The target is a DUF6881 domain-containing protein from Naumannella halotolerans.

Target sequence: MAKANHYIRVRWIHEYEELPVELYSELDSQGWELRKVEVFAGGRSQAADAYGGAGDTRLGGEPVLPIDEIALDPQFKPEFVDRREFEDAWRCARRSVARWAS

Starting antibody Fv, numbered sequentially along each chain: VH: QVQLVQSGAEVKKPGASVKVSCKASGYNVYRLLLHWVRQAPGQRLEWMGWILLGAAGTKYSQKFQGRVTITRDTSASTAYMELSSLRSEDTAVYYCAGRDLESFYKRGKLYWGQGTLVTVSS VL: DIQMTQSPSTLSASVGDRVTITCRASQSVVRSLAWYQQKPGKAPKLLIYDASSLQSGVPSRFSGSGSGTEFTLTISSLQPDDFATYYCQQSLGFTLTFGQGTKVEIK

This is the structural model for those sequences.
């Protein structure tokens, strides 16, 4: 495995407040989620990793599809992002988790 | 990975109501989109509506709007479908069928309940 | 409002035949298409999901193909257990629509 992990952001087009509107995923070379951030309407966010997650946010139980296959569904607008963009979302969600969990 | 268990068969008279339950268990039931469908004898599968099991969203088929109410008990991971003003034409097997919304970019397969026979006769 | 149309409505075949069933969507459902087998008095049994993915425990003689608006279920060599009604079903986003079914009968 010559490549490091990669990072995606998926906008999810829907009208339900209880579902995330953006998802950030840290993926291994096989597409397994290592970390995930869900962003909801209004800006709150929740994080998950191998040990669990805040609220309803959890890592998927199957590999994430290649980005070009995700894009075929008009509900989703995926794009690659760099590690820094992911880490910013992760840090923001971790601060938000402490507030929600208490 | 998700299991759906429905309540037992019912016999009803015309004009009555029926309420069928669907209990979900397994991974990530918080993100389950639960559909209700029915199949009358010799007929195709017919969509009635859906509910988000972990949220407040519902939607109903136009055909059943006004007669069907889909609700949930969040603490029991259970959805209910109530059909009122029953007629003999409502005799059918009623199914709940769930899709894990978290897997929608990994594929959404439906998990089916075992079905509930509702017989409407005088 | 996505309509799913199957063809043919009824198909007569013999054991060993290659059987092909077509499902057409009124608008693109991408790959959100499943195939089910149903026998009288039984719940539908999932065969194929995501257009071409074989469900665990389903014999490899079943295969699915297609994307967008046109999809095909193929049974490479029909077996006695395969005489049944087959349904396609789309689940794009929050919608769910079924085809009218294709009855596969013994010739």
């Amino acid at each position: 495995m010559a490549k490091a992990n990669h990072y995606i952001r998926v906008r999810w087009i829907h009208e339900y407040e209880e579902l995330p509107v953006e998802l950030y995923s840290e993926l291994d070379s096989q597409g397994w989620e290592l970390r995930k951030v869900e962003v909801f309407a209004g800006g709150r966010s929740q994080a998950a990793d191998a040990y669990g997650g805040a609220g309803d946010t959890r890592l998927g139980g199957e590999p994430v599809l290649p980005i070009d296959e995700i894009a075929l569904d008009p509900q989703f607008k995926p794009e690659f992002v760099d590690r820094r963009e992911f880490e910013d979302a992760w840090r923001c969600a971790r601060r938000s988790v402490a507030r929600w969990a208490s | 990975q998700v299991q759906l268990v429905q309540s037992g068969a019912e016999v009803k008279k015309p004009g009555a109501s029926v309420k069928v339950s669907c209990k979900a268990s397994g991974y990530n039931v918080y993100r389950l989109l639960l559909h209700w469908v029915r199949q009358a004898p010799g007929q195709r599968l017919e969509w009635m509506g859906w509910i988000l099991l972990g949220a407040a969203g519902t939607k109903y088929s136009q055909k059943f709007q006004g007669r069907v109410t889909i609700t949930r008990d969040t603490s029991a991971s259970t959805a209910y479908m109530e059909l009122s003003s029953l007629r003999s034409e409502d005799t059918a097997v009623y199914y709940c069928a769930g899709r894990d919304l978290e897997s929608f970019y990994k594929r959404g397969k439906l998990y089916w309940g075992q079905g509930t026979l509702v017989t409407v006769s005088s | 409002d996505i309509q799913m149309t199957q063809s043919p409505s009824t198909l007569s075949a013999s054991v060993g035949d290659r059987v092909t069933i077509t499902c057409r969507a009124s608008q693109s459902v991408v790959r959100s298409l499943a195939w089910y087998q149903q026998k009288p008095g039984k719940a539908p049994k999932l065969l194929i999901y995501d257009a071409s993915s074989l469900q665990s425990g389903v014999p490899s003689r079943f295969s699915g193909s297609g994307s967008g608006t046109e999809f095909t279920l193929t049974i490479s060599s029909l077996q006695p257990d395969d005489f049944a009604t087959y349904y396609c079903q789309q689940s794009l986003g929050f919608t769910l629509t079924f085809g009218q079914g294709t009855k596969v009968e013994i010739k």

Every structure and binding outcome here comes from computation, not experiment.

The first variant combines H:p.Ala55Tyr, H:p.Arg107Trp and L:p.Val30Met (H: and L: mark the binder's heavy and light chains; unprefixed residues are the target's). In the starting parent, H:Ala55 rests on Glu18, H:Arg107 forms a salt bridge with Glu69, and L:Val30 lies against Leu72. With these mutations, the binder is predicted to end up binding worse. The larger side chains reach Leu19, Phe76 and Pro74, respectively, but this may not repay the lost charge pair.

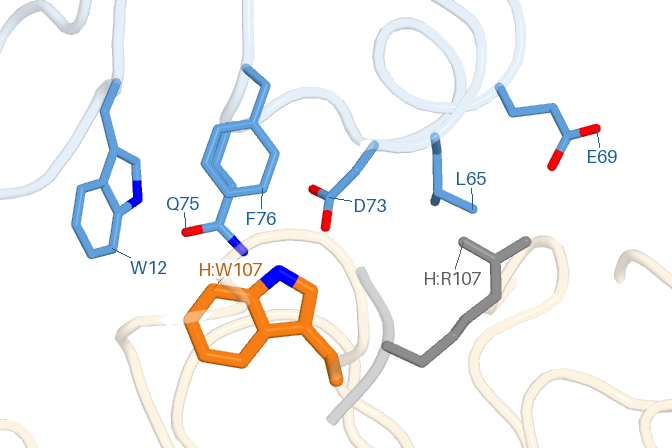
H:p.Arg107Trp near Glu69 and Phe76, with the old side chain gray, the new one orange and target residues blue. Throughout, dashed lines are the polar contacts of just the one model drawn; the text counts only contacts that most of the models share.

Next, H:p.Leu52Glu and L:p.Phe94Arg replace a leucine that touches Tyr16 and a ring that lies against Trp12, Tyr16 and Leu19. The result is a far looser predicted binder than the parent. It cannot be placed reliably on the target, so its contacts are unknown. Putting charges against this largely nonpolar patch is a plausible cause.

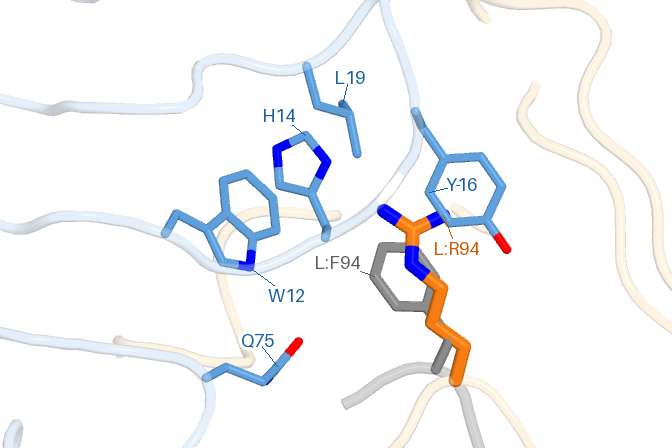
L:p.Phe94Arg, overlaid on the parent's pose, near Trp12, Tyr16 and Leu19.

H:p.Lys106Arg alters a CDR-H3 lysine that pairs with Glu33 and leans on Glu62 and Val64. For the binder carrying it, predicted association is favored over the parent, and it becomes the new parent. The arginine makes its salt bridge with Glu62 instead. Since the charge is unchanged, the gain probably reflects the reach and broader hydrogen bonding of the guanidinium group.

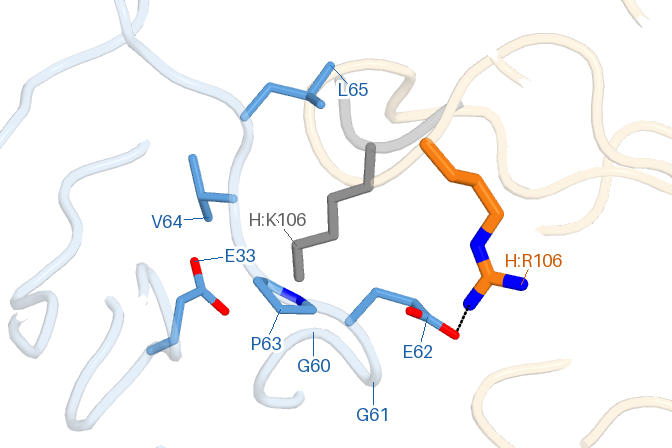
H:p.Lys106Arg with Glu33, Glu62 and Val64.

H:p.Arg31Ser, H:p.Leu101Ile and L:p.Leu92Tyr come together. H:Arg31, in CDR-H1, pairs with Glu38 and touches Pro20; H:Leu101 covers Trp12 and Leu19; L:Leu92 grazes Asp73. In this mutant, predicted binding is diminished. L:Tyr92 hydrogen-bonds to Asp73, but H:Ser31 has no stable contact, H:Ile101 misses Leu19, and H:Tyr30 leaves Asp56. The lost salt bridge and packing likely outweigh the new bond.

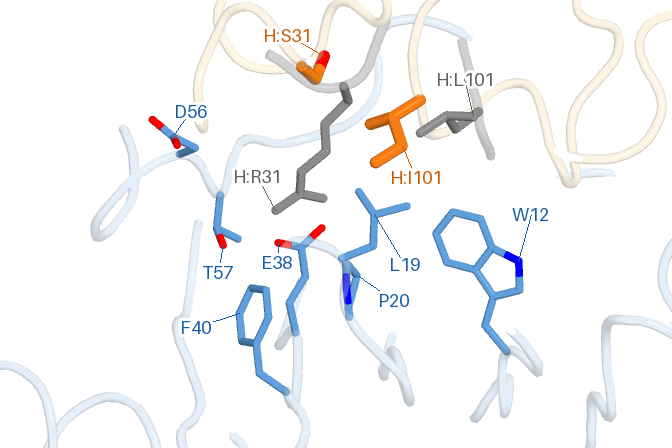
H:p.Leu101Ile and H:p.Arg31Ser with Trp12, Leu19, Pro20 and Glu38.

H:p.Asn28Glu and H:p.Arg31Ala both fall in CDR-H1, where the asparagine brushes Asp56 and Arg58 and the arginine meets Glu38 and Pro20. As for this pair, the binder ends up with worse computed binding. Neither new residue holds on to the target, and H:Tyr27 loses its hydrogen bond to the Leu59 backbone. A more negative loop probably suits this acidic surface poorly.

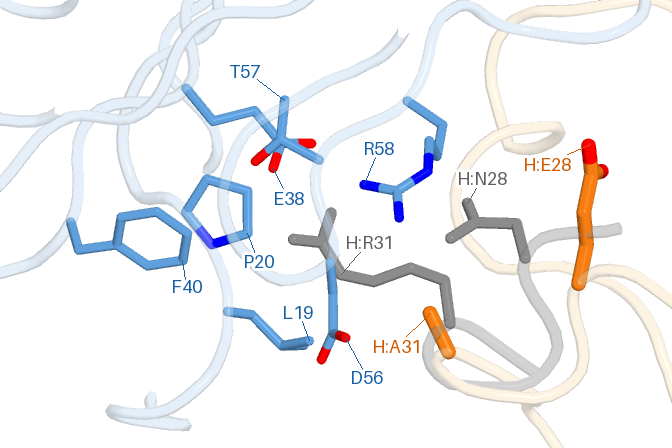
H:p.Arg31Ala and H:p.Asn28Glu with Glu38, Asp56 and Arg58.

H:p.Ala55Val, H:p.Leu101Ile and L:p.Val30Asp change the residues resting on Glu18, on Trp12 and Leu19, and on Leu72, respectively. The resulting binder is modelled as looser than the parent. H:Val55 adds Leu19, H:Ile101 again gives it up, and L:Asp30 only skims Leu72 and Asp73. The isoleucine's branching or an acid beside Asp73 could be responsible, though neither is tested alone.

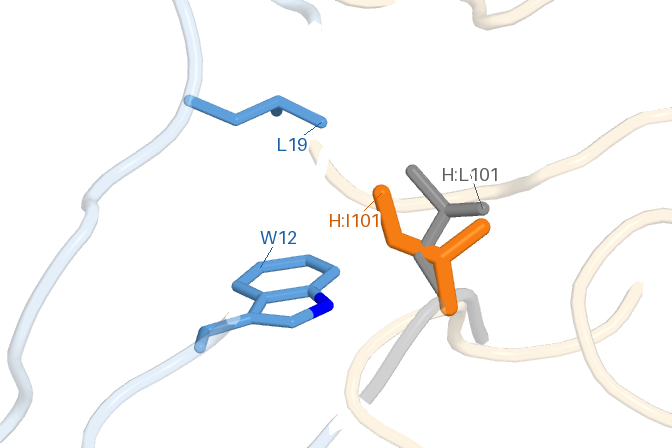
H:p.Leu101Ile with Trp12 and Leu19.

Another variant carries H:p.Arg31His, H:p.Glu102Met and L:p.Val30Met. In the parent, H:Arg31 pairs with Glu38, H:Glu102 pairs with Lys36 while lying near Trp12 and Glu38, and L:Val30 touches Leu72. Its predicted association is strongly disfavored relative to the parent. H:His31 meets Thr57 and the Asp56 backbone, H:Met102 finds Leu23, L:Met30 shifts to Pro74, and H:Leu101 loses Leu19. Giving up the salt bridges to Glu38 and Lys36 together may explain the large drop.

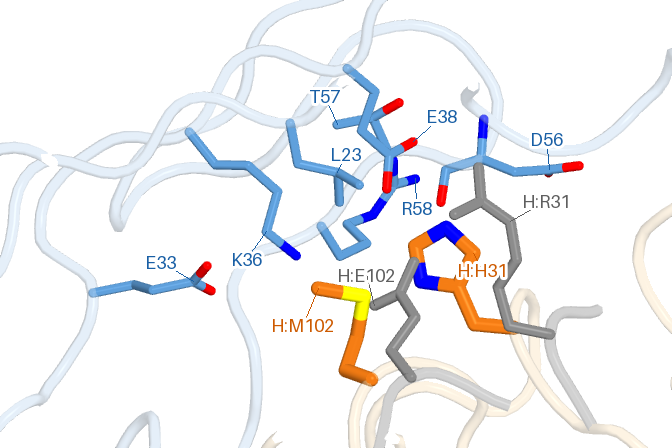
H:p.Arg31His and H:p.Glu102Met with Leu23, Lys36, Glu38 and Asp56.

H:p.Tyr30Arg replaces a ring lying on Asp56, and H:p.Gly57Leu adds a side chain at a CDR-H2 position with no lasting contact. The mutant's predicted binding is enhanced, and both mutations are carried forward. H:Arg30 forms a salt bridge with Asp56, while H:Leu57 settles against Tyr16 and Glu18. Charge pairing and added nonpolar burial may both contribute.

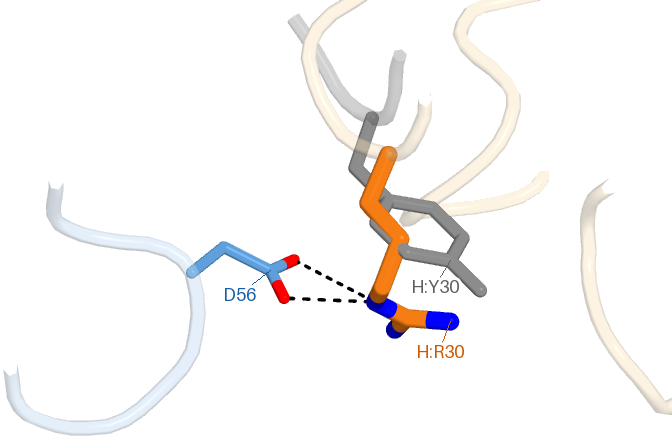
H:p.Tyr30Arg beside Asp56.

H:p.Glu102Asp, H:p.Phe104Pro and H:p.Lys109Arg all lie in CDR-H3. H:Glu102 pairs with Lys36 but sits near the like charges of Glu33 and Glu38, H:Phe104 contacts Trp12 and Phe76, and H:Lys109 has no steady partner. With this set, the binder is predicted to end up binding better, and it becomes the parent. H:Asp102 holds Lys36 through a backbone hydrogen bond, H:Pro104 keeps the aromatic contacts, and H:Arg109 pairs with Glu62. H:Arg106, which lies by Glu33 in the preceding model, returns to Glu62, while H:Tyr105 loses a backbone bond to Leu65. Less repulsion and better pairing at Glu62 are likely reasons, and proline may also stiffen the loop.

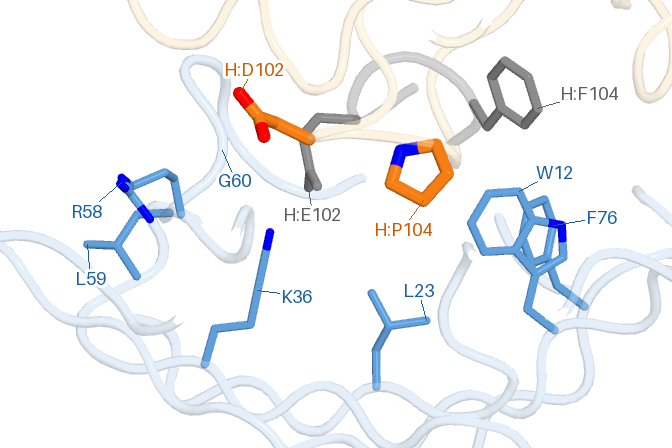
H:p.Glu102Asp and H:p.Phe104Pro with Trp12, Lys36 and Phe76.

H:p.Pro104Ile and H:p.Arg107Lys replace the proline on Trp12 and Phe76 and an arginine now bonded to the Glu69 backbone. The result is expected to be about as tight a binder as the parent, which is kept. H:Ile104 additionally reaches Leu23, and H:Lys107 pairs with Asp73. The site appears to accept another nonpolar residue and another cation here without rewarding the exchange.

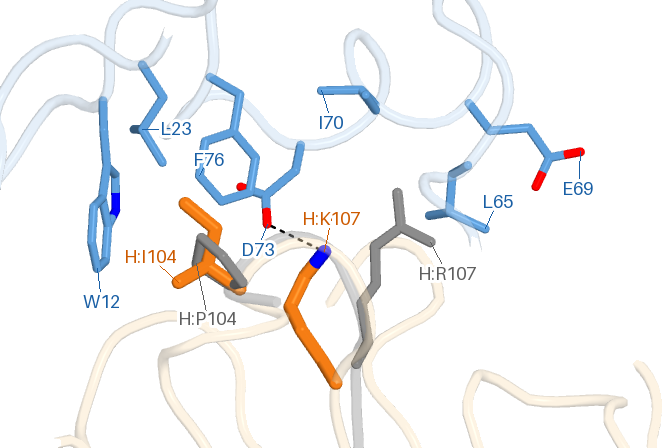
H:p.Pro104Ile and H:p.Arg107Lys with Leu23, Glu69, Asp73 and Phe76.

H:p.Arg31Val, H:p.Pro104Tyr and L:p.Phe94Trp alter the arginine on Glu38 and Asp56, the proline on Trp12 and Phe76, and the CDR-L3 ring among Trp12, His14, Tyr16 and Leu19. For this binder, computed association is strongly disfavored. H:Tyr104 adds Pro20, Leu23 and a hydrogen bond to Glu38, but H:Val31 merely grazes Asp56, and L:Trp94 loses His14 and Tyr16. H:Tyr27 and H:Asn28 also lose their bonds to the target backbone, suggesting that local gains come with a wider disturbance.

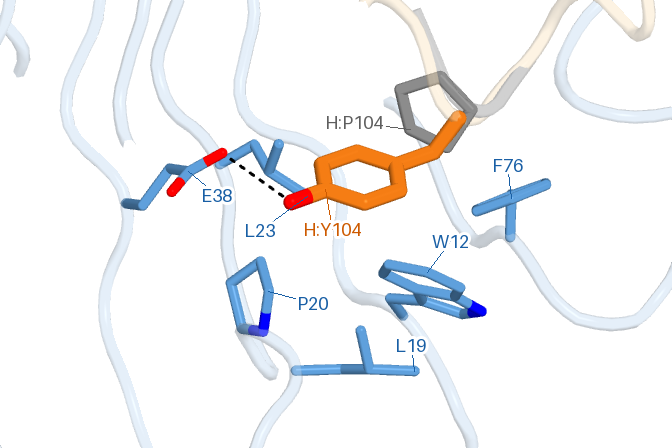
H:p.Pro104Tyr with Trp12, Pro20, Leu23, Glu38 and Phe76.

H:p.Ser103Asn and H:p.Tyr105Arg change a serine that skims Gly60 to Glu62 and a tyrosine set against Val10, Val64, Ile70 and Phe76. Predicted binding is preserved, and the parent stays. H:Asn103 bonds to the backbone of Glu62 and Pro63. H:Arg105 retains the tyrosine's packing and adds Leu23, a hydrogen bond to Ser25 and a salt bridge with Glu33. Burying a positive charge near Lys36 may cancel those gains.

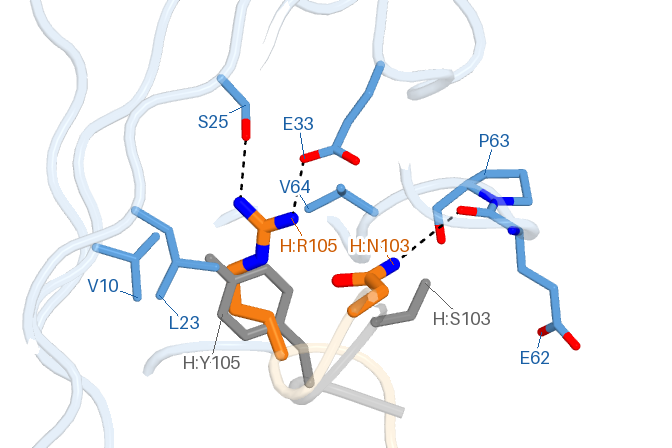
H:p.Tyr105Arg and H:p.Ser103Asn with Ser25, Glu33, Glu62 and Val64.

H:p.Tyr111Phe removes the hydroxyl from a CDR-H3 residue that just reaches Glu62. As for this mutation, the binder is predicted to bind about as well as before, and the parent is unchanged. H:Phe111 makes no persistent contact, so the hydroxyl probably contributes little.

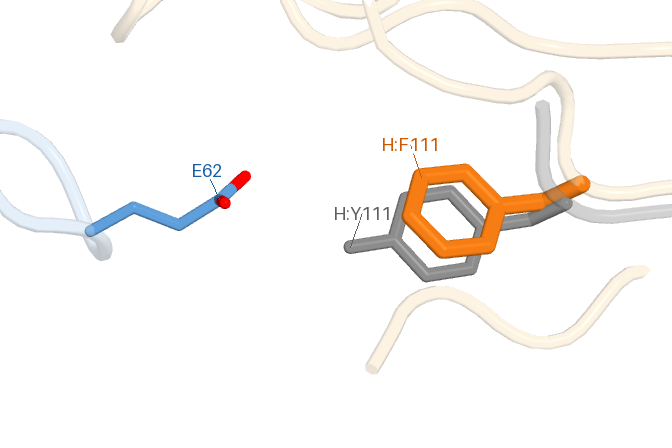
H:p.Tyr111Phe near Glu62.

H:p.Ser103Asn returns with L:p.Leu92Phe; the old residues lightly touch Gly60 to Glu62 and Asp73, respectively. The resulting binder is modelled as roughly as tight as the parent and is not carried forward. H:Asn103 again bonds to the Glu62 and Pro63 backbone, and L:Phe92 rests on Pro74. These added contacts do not explain the lack of gain.

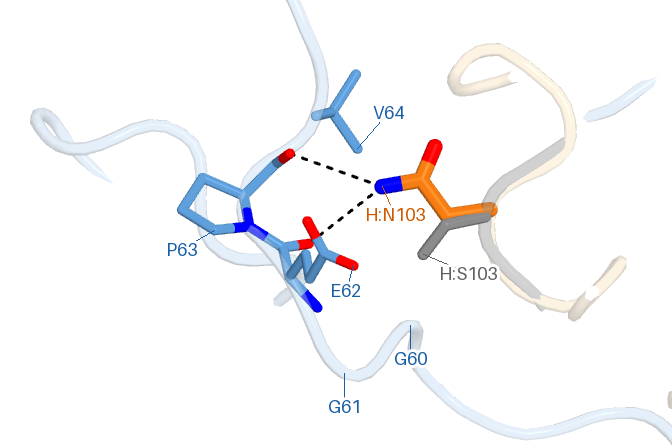
H:p.Ser103Asn along Gly60 to Val64.

H:p.Asp102Ser and H:p.Ser103Asn change the aspartate bonded to Lys36 and the serine beside Gly60 to Glu62. For the binder carrying both, predicted association is on par with the parent, which remains in place. H:Ser102 keeps the backbone hydrogen bond to Lys36, and H:Asn103 bonds to the Glu62 backbone. A negative charge at H:102 therefore seems dispensable.

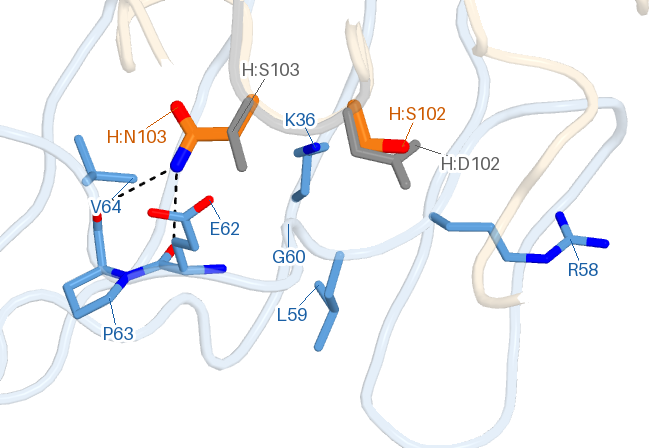
H:p.Asp102Ser and H:p.Ser103Asn with Lys36 and Glu62.

H:p.Arg31Tyr, H:p.Gly54Ile and H:p.Tyr105Gln replace the partner of Glu38, a glycine grazing Asp56, and the ring among Val10, Val64, Ile70 and Phe76. This mutant's predicted binding is greatly diminished. H:Tyr31 offers Glu38 a hydrogen bond in place of the salt bridge, H:Ile54 presses on Asp56, and H:Gln105 makes only glancing contacts. Vacating the hydrophobic patch probably compounds the lost charge pair.

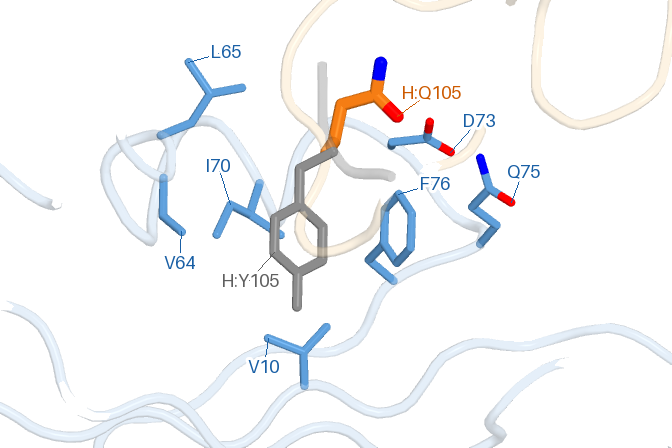
H:p.Tyr105Gln with Val10, Val64, Ile70 and Phe76.

H:p.Ser103Trp and L:p.Phe94Tyr enlarge the serine near Gly60 to Glu62 and the ring on Trp12, His14, Tyr16 and Leu19. With these, the binder ends up with worse predicted binding. H:Trp103 spreads over Gly60 and Glu62 to Val64. L:Tyr94 hydrogen-bonds to Trp12 and Gln75 but stays packed only against Tyr16. Its hydroxyl may draw the ring out of place, though the tryptophan could also carry a cost.

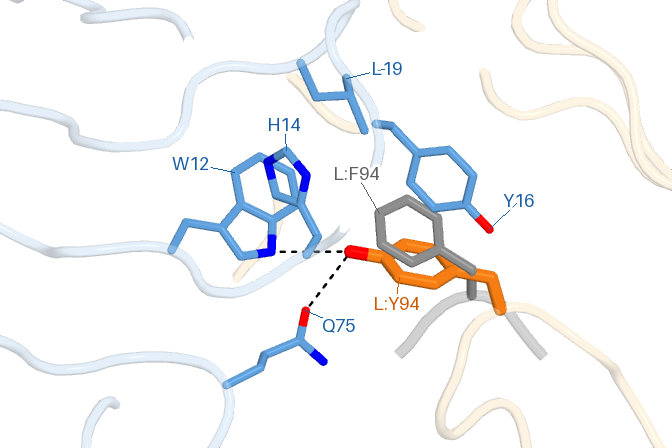
L:p.Phe94Tyr with Trp12, Tyr16 and Gln75.

H:p.Gly54Asp and H:p.Lys59Gly, both in CDR-H2, replace the glycine near Asp56 and a lysine paired with Glu15. The result is a looser predicted binder than the parent. H:Asp54 sits against the like-charged Asp56, the Glu15 salt bridge disappears, and L:Phe94 slips off Trp12 and His14. Both mutations make the loop more negative, which this acidic surface likely resists.

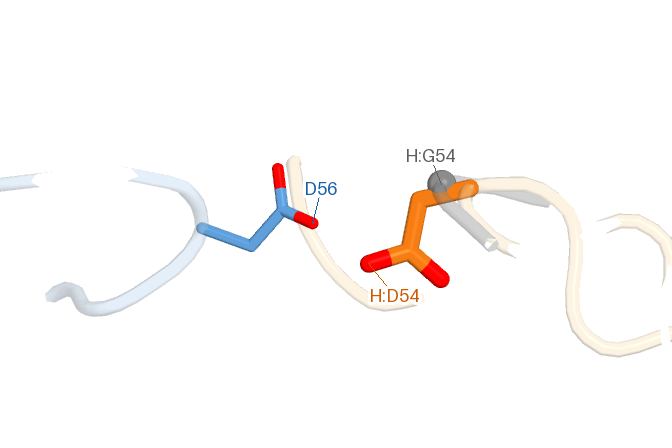
H:p.Gly54Asp beside Asp56.

The best design overall carries H:p.Tyr30Arg, H:p.Gly57Leu, H:p.Glu102Asp, H:p.Phe104Pro, H:p.Lys106Arg and H:p.Lys109Arg, with the light chain unchanged. It is predicted to bind far better than the starting Fv, through a confidently modelled interface.

Final sequence: VH: QVQLVQSGAEVKKPGASVKVSCKASGYNVRRLLLHWVRQAPGQRLEWMGWILLGAALTKYSQKFQGRVTITRDTSASTAYMELSSLRSEDTAVYYCAGRDLDSPYRRGRLYWGQGTLVTVSS VL: DIQMTQSPSTLSASVGDRVTITCRASQSVVRSLAWYQQKPGKAPKLLIYDASSLQSGVPSRFSGSGSGTEFTLTISSLQPDDFATYYCQQSLGFTLTFGQGTKVEIK

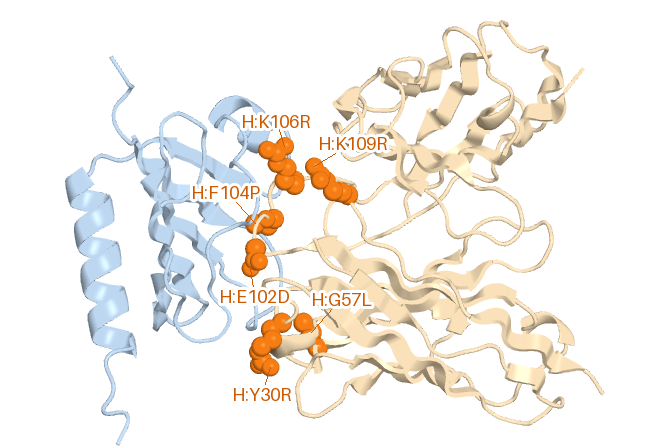
The whole final complex, with the target pale blue, the binder pale orange and side chains that differ from the start as orange spheres.

The predictions favor positive side chains facing the target's acids: arginine at H:30 for Asp56, at H:31 for Glu38, and at H:106 and H:109 for Glu62, with H:Lys59 on Glu15 and L:Arg31 on Glu69. Only the gain from H:Arg106 is shown in isolation. Every variant that replaces H:Arg31 fares worse, although each carries other mutations too.

They also favor well-fitted nonpolar side chains on the hydrophobic surface. L:Phe94 and H:Leu101 cover Trp12 and Leu19, with H:Leu52 also on Leu19 and H:Trp50 and H:Leu57 on Tyr16. Proline or isoleucine serves at H:104 against Trp12 and Phe76. H:105 appears to need a side chain long enough to span Val10, Val64, Ile70 and Phe76, as tyrosine and arginine do. A short polar residue, aspartate or serine, suits H:102 beside Lys36.

The computed outcomes, mostly from combined mutations, argue against new acids near Asp56 or Asp73, charges on the Tyr16 patch, and replacing L:Phe94 or H:Leu101 even with close relatives. Larger residues at H:54, H:55 and L:30 appear only in variants predicted to bind more weakly. Extra contacts from H:103 or L:92 bring no evident benefit, so the predictions favor keeping the established salt bridges and packing over adding contacts at their expense.